User: The target is EIIAB-Man, or possibly one domain of it.

Target sequence: MKINLVRIDDRLIHGQVATVWSKEANAQRIIICSDEVAKDQIRKTLLLQVGPPGVKVSVVDVAKAVRVYNNPKYEKDTVFFLYTCPQDVLRMAEAGVPIKSVNIGGMAFKTGKTQITKAVSVDESDIAAFKKLHEMGIELEIRPVATDKKVDLMSKIEGIEG

Starting minibinder: GKEASKKSLLEYLDSRSDEDYRELGDIYGLENLVKAFAKVLKEEEKNLSEEERKKFFERLRKIAEKYKKEGLYPENVEELLKEVEQ

Here is the predicted structure of the unmutated complex.
């Protein structure tokens, strides 16, 4: 598979994803890669219904996403990988999938998280996963909107202590 | 599939609150949420008892009723809910 975009967005397929980011990716497929969402039959079914026209949508766990990436049947396919959290991206990268850059589009505030931009909040587990991705040489850039300038995620978490 | 797979569906549905599904309705639209419930009910028809399907639908009605009380209830949703009940 050719990876056209890797994005973290905890709302997955919502207005901007359906219109702007899917077009920006210019991919044949959106693969939503999440162990939690893959188990949620209602959310999975809903995401398959709200996908943009002309793009195949799949919802899979991380282990299956790795197998699909390595399957010769899909070697020529272009893909937009969509995640809810950096921990699942890290598992994908550690399994040998050649992720070069991750766009962080949205990670909603929840109790126990620290807000680092308007769109992105992180906890200690998120920070640990981002640091490991950075150590692997993977670009981590914040852009909620495709026309925004890239903001280096690592610059936003450097001063944060657990 | 395996019996553990069937239990996993029912256990997962029970682990989700009405507020969790309300959030999905807010993000993606109540009509799309109702269609998703309808499709899952059809796909799992053989694996769910009549009582279990009734409980599943009652949760959907409860969520939709909250939208109705708030004035956020699209006219076409009632027809969709009636179709799911049949």
């Amino acid at each position: 598979m050719k990876i056209n975009l890797v994005r973290i967005d905890d709302r997955l397929i919502h207005g901007q994803v359906a219109t702007v980011w899917s077009k920006e990716a210019n991919a044949q497929r959106i693969i939503i890669c999440s162990d939690e969402v893959a188990k949620d039959q209602i959310r999975k079914t809903l995401l398959l219904q709200v996908g943009p026209p002309g793009v195949k949508v799949s919802v899979v766990d991380v282990a299956k996403a790795v197998r699909v990436y390595n399957n010769p049947k899909y070697e020529k396919d272009t893909v937009f990988f969509l995640y809810t959290c950096p921990q699942d991206v890290l598992r994908m990268a550690e399994a040998g999938v050649p992720i070069k850059s991750v766009n962080i589009g949205g990670m909603a505030f929840k109790t126990g998280k620290t807000q680092i931009t308007k769109a992105v909040s992180v906890d200690e587990s998120d920070i640990a996963a981002f640091k490991k991705l950075h150590e692997m040489g993977i670009e981590l850039e914040i852009r909620p909107v495709a026309t925004d300038k890239k903001v280096d995620l690592m610059s936003k978490i450097e001063g944060i202590e657990g | 599939g395996k019996e553990a797979s069937k239990k996993s569906l029912l256990e997962y549905l029970d682990s989700r609150s009405d507020e969790d599904y309300r959030e999905l309705g807010d993000i993606y639209g109540l009509e799309n949420l109702v269609k998703a419930f309808a499709k899952v009910l059809k796909e799992e028809e053989k694996n769910l008892s009549e009582e279990e399907r009734k409980k599943f639908f009652e949760r959907l009605r409860k969520i939709a009723e909250k939208y109705k009380k708030e004035g956020l209830y699209p006219e076409n949703v009632e027809e969709l809910l009636k179709e799911v009940e049949q």

Expert: Every structure and binding effect here comes from computation rather than measurement.

User: What does L9T+L24Q+L33I+A36Y do to the starting design?

Expert: Binder Leu9 rests against target Gln41, Leu24 against Arg43 and Leu46, and Ala36 against Thr45 and Leu46, while Leu33 grazes Ile42 and Leu46. The mutant ranks far worse, with no reliable pose. Tyrosine may overfill the alanine's space, and glutamine may weaken a nonpolar contact.

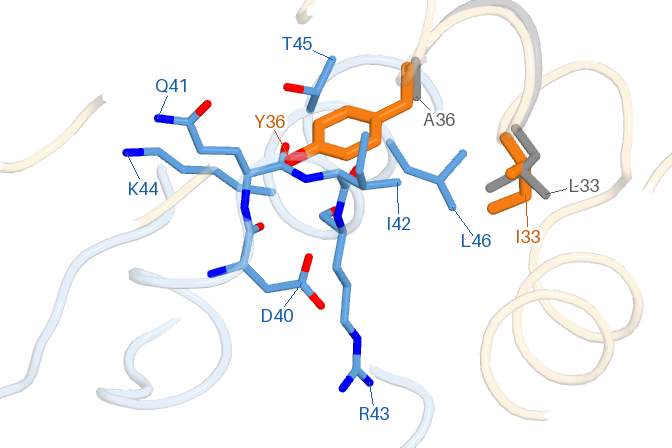
A36Y and L33I overlaid on the earlier pose near target Ile42, Thr45 and Leu46, with old side chains gray, new ones orange and target residues blue. In every panel, a dashed line is a polar contact in that particular model; only those that persist from model to model count as bonds in the text.

User: And L9M+L24I+F56Y?

Expert: Alongside the two leucines, this changes binder Phe56, which touches target Ile42. It ranks lower, and its placement is uncertain. The mutations are conservative, so side-chain shape may matter here as well as hydrophobicity.

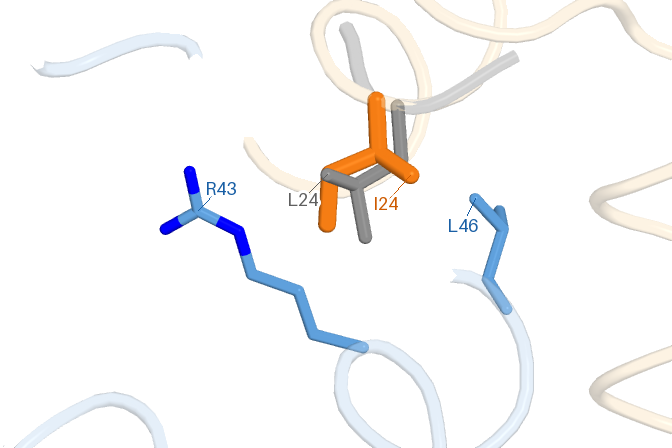
L24I beside target Arg43 and Leu46.

User: How does Y21F+E50P fare?

Expert: Binder Tyr21 lies against target Ile42, and Glu50 has no steady contact. This one ranks better and becomes the working design. Phe21 keeps the Ile42 contact, and Pro50 stays off the target. Binder Tyr12, previously against target Lys39 and Asp40, leaves Lys39, packs against Ile42 and hydrogen-bonds to Asp40 and the Ile42 backbone. Losing the hydroxyl at 21 may suit this nonpolar spot, though the proline could also contribute.

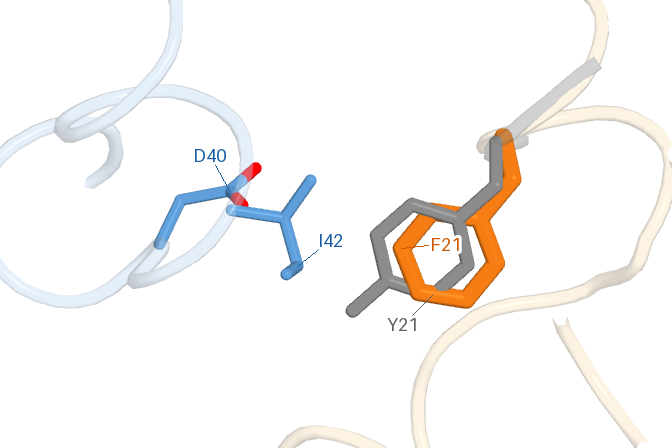
Y21F with target Asp40 and Ile42.

User: What about R16H+A36L?

Expert: Binder Arg16 forms a salt bridge with target Asp40, and Ala36 sits against Thr45 and Leu46. The pair ranks far below the working design and yields no dependable pose. Mostly neutral histidine is a poor substitute in a salt bridge, and leucine probably crowds the target's helix.

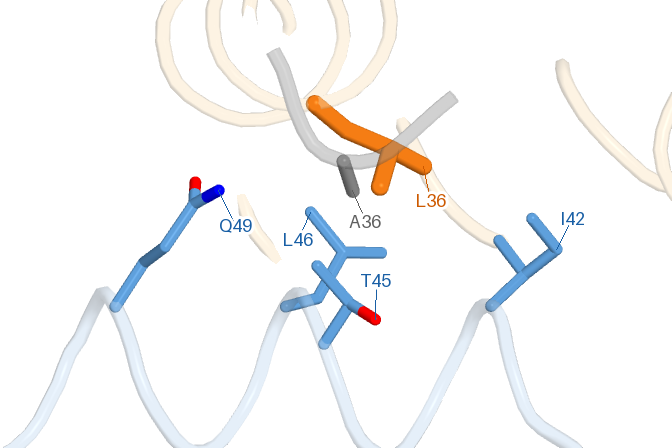
A36L near target Ile42, Thr45, Leu46 and Gln49.

User: What happens with K7E+E44N+F57V?

Expert: Binder Glu44 brushes target Gln41, while Lys7 and Phe57 make no lasting contact. The mutant ranks higher, making it the new working design. Glu7 now grazes Gln41, and Asn44 and Val57 have no steady partner on the target. These marginal contacts don't explain the gain.

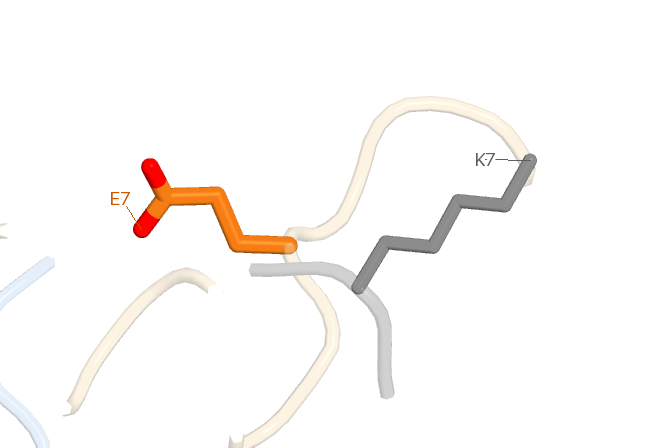
K7E, with no target residue close enough to draw.

User: Next is L9Q+Y12M+R16Q+F37S.

Expert: Binder Leu9 now only skims target Gln41. Tyr12 lies along Asp40, Gln41 and Ile42 with its hydrogen bonds, Arg16 pairs with Asp40, and Phe37 touches Ile42. The result ranks much worse, without a trustworthy pose. Removing the hydroxyl, the charge and two rings probably strips away too much around Asp40 and Ile42.

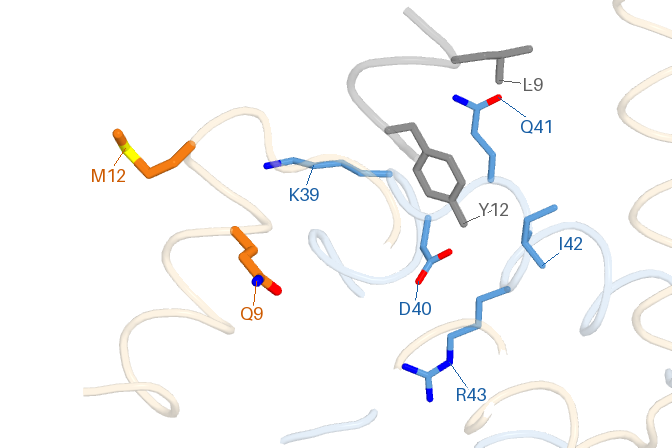
Y12M and L9Q overlaid on the earlier pose near target Asp40, Gln41 and Ile42.

User: Where does L24E+N32Q+A36L land?

Expert: Binder Leu24 and Ala36 both touch target Leu46, and Asn32 lightly meets Leu46, Gln49 and Val50. It ranks far lower, and no clear pose emerges. Glutamate might pair with target Arg43 but would put a charge against Leu46, and position 36 is again enlarged.

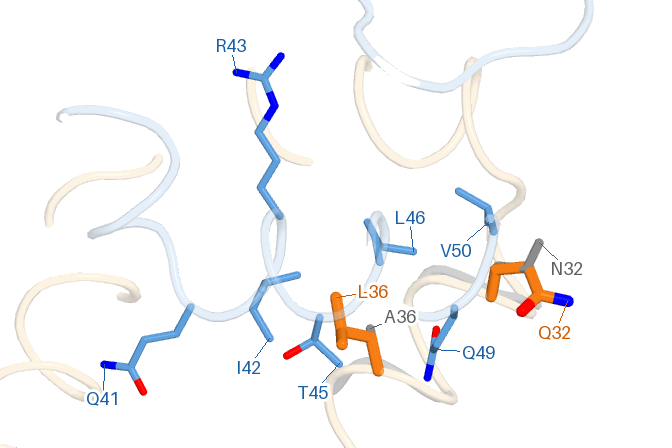
A36L and N32Q overlaid on the earlier pose near target Thr45, Leu46, Gln49 and Val50.

User: And E7F+F21Y+K35H+A36L?

Expert: Binder Glu7 and Lys35 graze target Gln41 and Gln49 respectively, Phe21 contacts Ile42, and Ala36 contacts Thr45 and Leu46. This combination ranks far worse, with its placement unresolved. Every mutant that enlarges Ala36 so far has lost its pose, which suggests a tight fit, although each carries other mutations.

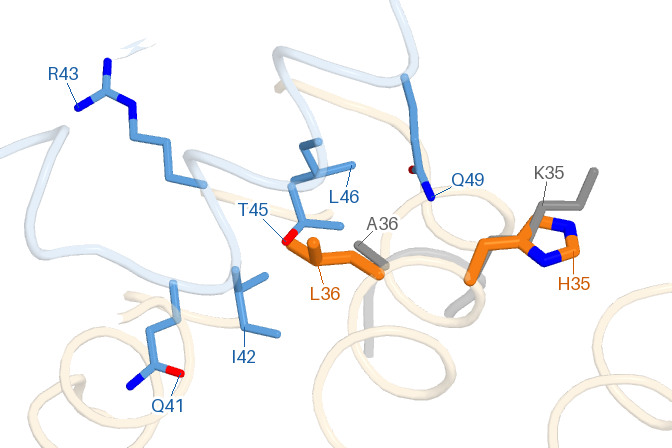
A36L and K35H overlaid on the earlier pose near target Thr45, Leu46 and Gln49.

User: What comes of K2S+K6R+L10M+R16K?

Expert: Of these binder residues, only Arg16 has a steady contact, its salt bridge to target Asp40. The mutant ranks better and takes over as the working design. Lys16 keeps the bridge and also packs against Asp40, while the other three remain off the interface. Lysine evidently can supply the charge, but the gain can't be assigned to it alone.

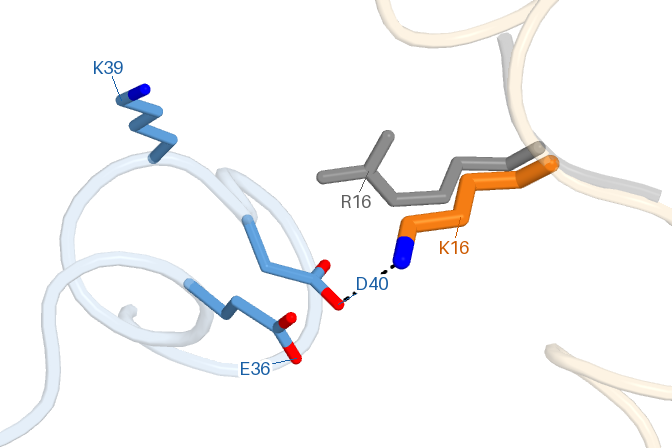
R16K with target Glu36, Lys39 and Asp40.

User: How about K16L+V40A?

Expert: Binder Lys16 pairs with target Asp40, and Val40 nestles against Ile42 and Thr45. The ranking is much lower, and the binder adopts a different pose. Leu16 now meets target Arg11, and Ala40 meets Thr45 and Leu46. The lost charge and smaller side chain plausibly remove anchors that set the original position.

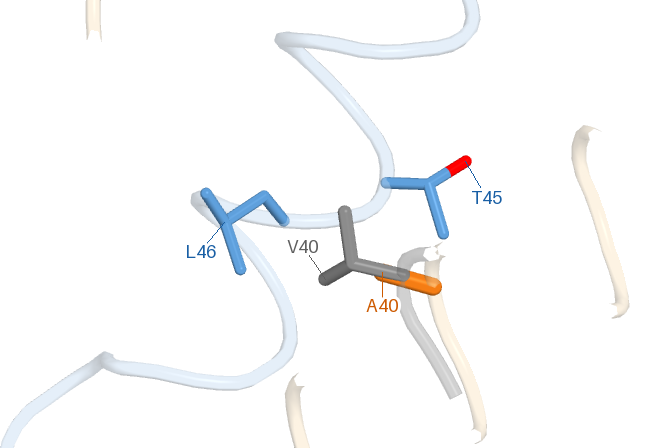
V40A near target Thr45 and Leu46, with the old binder overlaid on the new pose.

User: What does F21L+F37S give?

Expert: Both binder phenylalanines press on target Ile42. The mutant ranks worse. Leu21 and Ser37 hardly reach Ile42, though binder Phe56 now contacts it, Val40 contacts target Gln41, and Tyr12 hydrogen-bonds to the Gln41 backbone. These additions apparently don't make up for two rings covering a hydrophobic side chain.

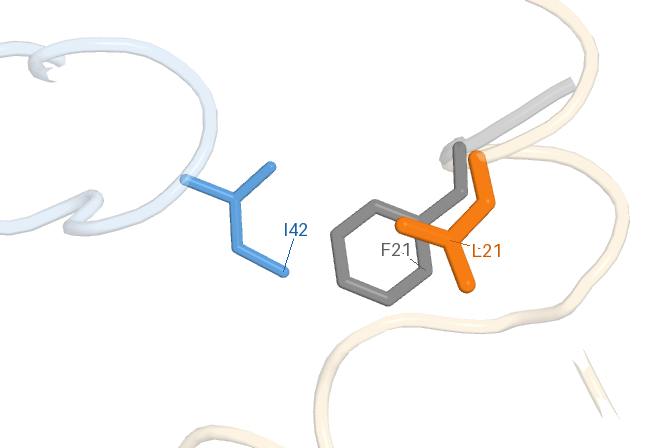
F21L beside target Ile42.

User: And Y12R+A36K+K39E?

Expert: Binder Tyr12 hydrogen-bonds to target Asp40 and the Ile42 backbone, Ala36 touches Thr45 and Leu46, and Lys39 leans on Thr45. This ranks far lower, with no convincing pose. Arginine could pair with Asp40 but is unlikely to reproduce the ring's fit, and lysine brings bulk and charge to the close contact at 36.

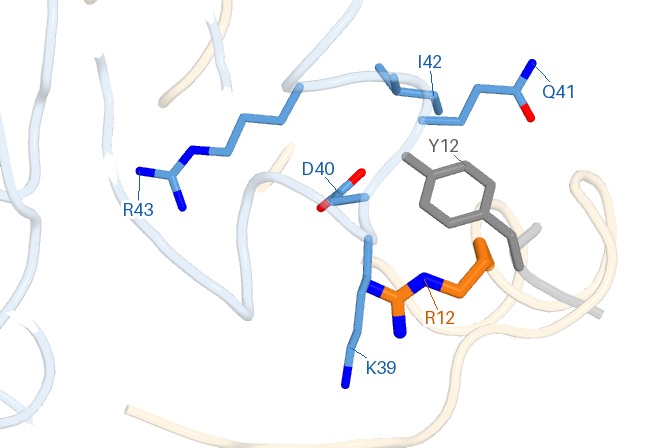
Y12R among target Asp40, Gln41 and Ile42.

User: How does L24Y+Y28K compare?

Expert: Binder Leu24 contacts target Arg43 and Leu46. Tyr28 hydrogen-bonds to the Arg11 backbone and packs among Ile13, His14, Leu46, Leu47 and Val50. The pair ranks much worse and has no settled pose. Lysine likely suits that largely nonpolar pocket poorly, and tyrosine may be too large at 24.

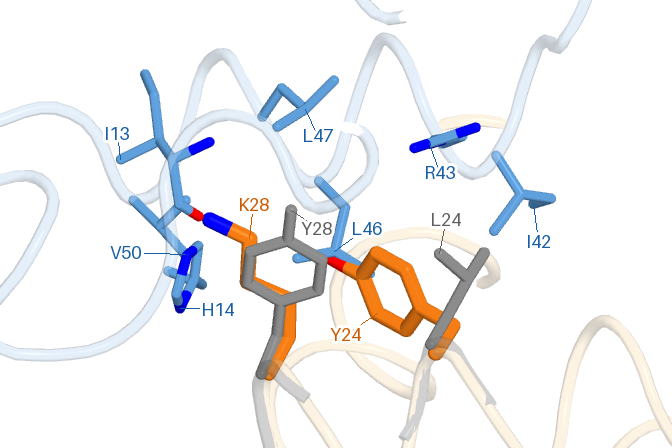
Y28K and L24Y overlaid on the earlier pose near target Ile13, His14, Arg43, Leu46, Leu47 and Val50.

User: What about K16A+K39R+N44V?

Expert: Binder Lys16 bridges to target Asp40, Lys39 rests on Thr45, and Asn44 skims Gln41 in the working design. The mutant ranks far below it. Arg39 still touches Thr45, but Ala16 and Val44 have no steady contact, and binder Tyr12 loses its packing against Gln41 and its bond to the Ile42 backbone. The missing salt bridge is the likeliest cause, consistent with the other uncharged replacements at 16.

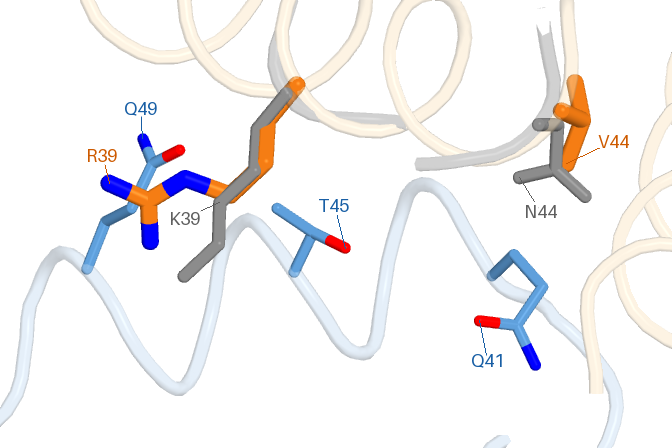
K39R and N44V near target Gln41, Thr45 and Gln49.

User: Where does E7K+Y12F+F21Y+K55E fall?

Expert: Binder Glu7 grazes target Gln41, Tyr12 bonds to Asp40 and Ile42, Phe21 touches Ile42, and Lys55 has no steady contact. It ranks lower. Phe12 lies against target Lys39 and Asp40 without hydrogen bonds, and binder Lys16 loses its salt bridge. Tyr21 keeps Ile42, while Lys7 and Glu55 are off the interface. Target Gln41 gains packing from Leu9 and Val40 and a hydrogen bond from Asn44, apparently too little to compensate. The hydroxyl at 12 may matter, but two earlier mutations are also reversed.

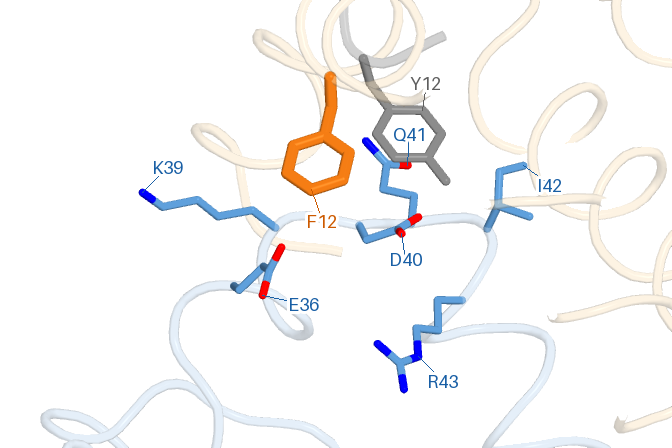
Y12F near target Lys39, Asp40, Gln41 and Ile42.

User: What is the effect of E7I+K39P?

Expert: Binder Glu7 just reaches target Gln41, and Lys39 lies against Thr45. The mutant ranks worse. Ile7 and Pro39 keep those contacts, while binder Asn32 and Leu33 gain packing against target Val50 and Leu46, and Lys35 gains a backbone hydrogen bond to Gln49. The contacts don't account for the drop, though proline may strain the binder's third helix.

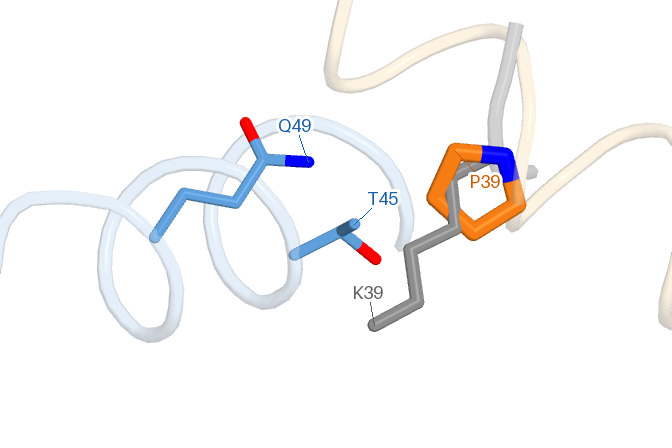
K39P beside target Thr45 and Gln49.

User: And L9Y+K39S?

Expert: Binder Leu9 brushes target Gln41, and Lys39 covers Thr45. This pair ranks much lower. Tyr9 packs more fully against Gln41, while Ser39 scarcely reaches Thr45. Serine may be too short, or the larger ring may disturb the fit nearby, and the two effects can't be separated.

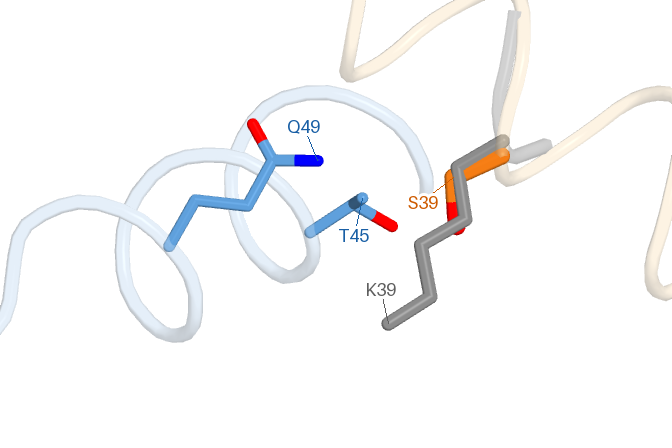
K39S beside target Thr45 and Gln49.

User: What does Y28Q+F37W do?

Expert: Binder Tyr28 occupies the pocket around target Ile13, Leu46, Leu47 and Val50 and bonds to the Arg11 backbone, while Phe37 contacts Ile42. The mutant ranks far worse, and its pose is uncertain. Glutamine can hydrogen-bond but lacks the ring's broad nonpolar face, and tryptophan may crowd Ile42.

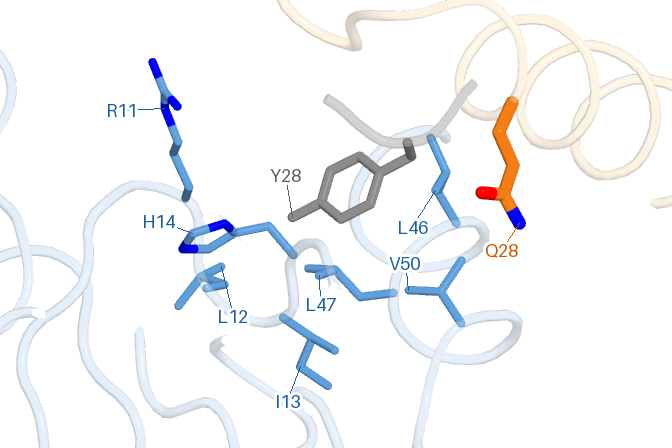
Y28Q overlaid on the earlier pose near target Arg11, Ile13, His14, Leu46, Leu47 and Val50.

User: Which design is best overall, and what does this target want?

Expert: The best carries K2S+K6R+K7E+L10M+R16K+Y21F+E44N+E50P+F57V. It ranks far better than the start, with a confidently predicted interface.

Final sequence: GSEASRESLMEYLDSKSDEDFRELGDIYGLENLVKAFAKVLKENEKNLSPEERKKFVERLRKIAEKYKKEGLYPENVEELLKEVEQ

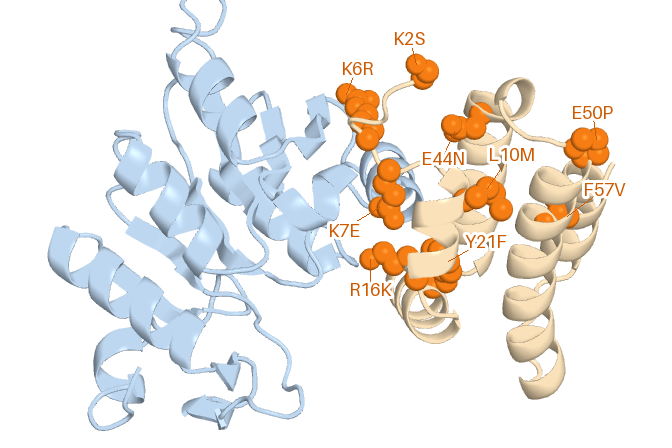
The final complex, with the target pale blue, the binder pale orange and side chains that differ from the start as orange spheres.

The predictions favor a nonpolar cover for target Ile42 and Leu46, with polar anchors at either end. At one end, binder position 16 supplies lysine or arginine for target Asp40, and Tyr12 hydrogen-bonds to Asp40 and the Ile42 backbone. At the other, binder Tyr28 fills the pocket around target Ile13, His14, Leu46, Leu47 and Val50 and bonds to the Arg11 backbone, a residue that binder Ile27 also touches.

Between them, the favored binder residues are Phe21, Phe37 and Val40 around target Ile42, Leu24 against Arg43 and Leu46, small Ala36 against Thr45 and Leu46, and long Lys39 over Thr45.

Because the mutations come in groups, each preference is an inference. The predictions argue against enlarging binder Ala36, removing the charge at 16, replacing Leu24 or either anchoring tyrosine, shrinking the side chains around target Ile42, and putting proline or serine at binder position 39.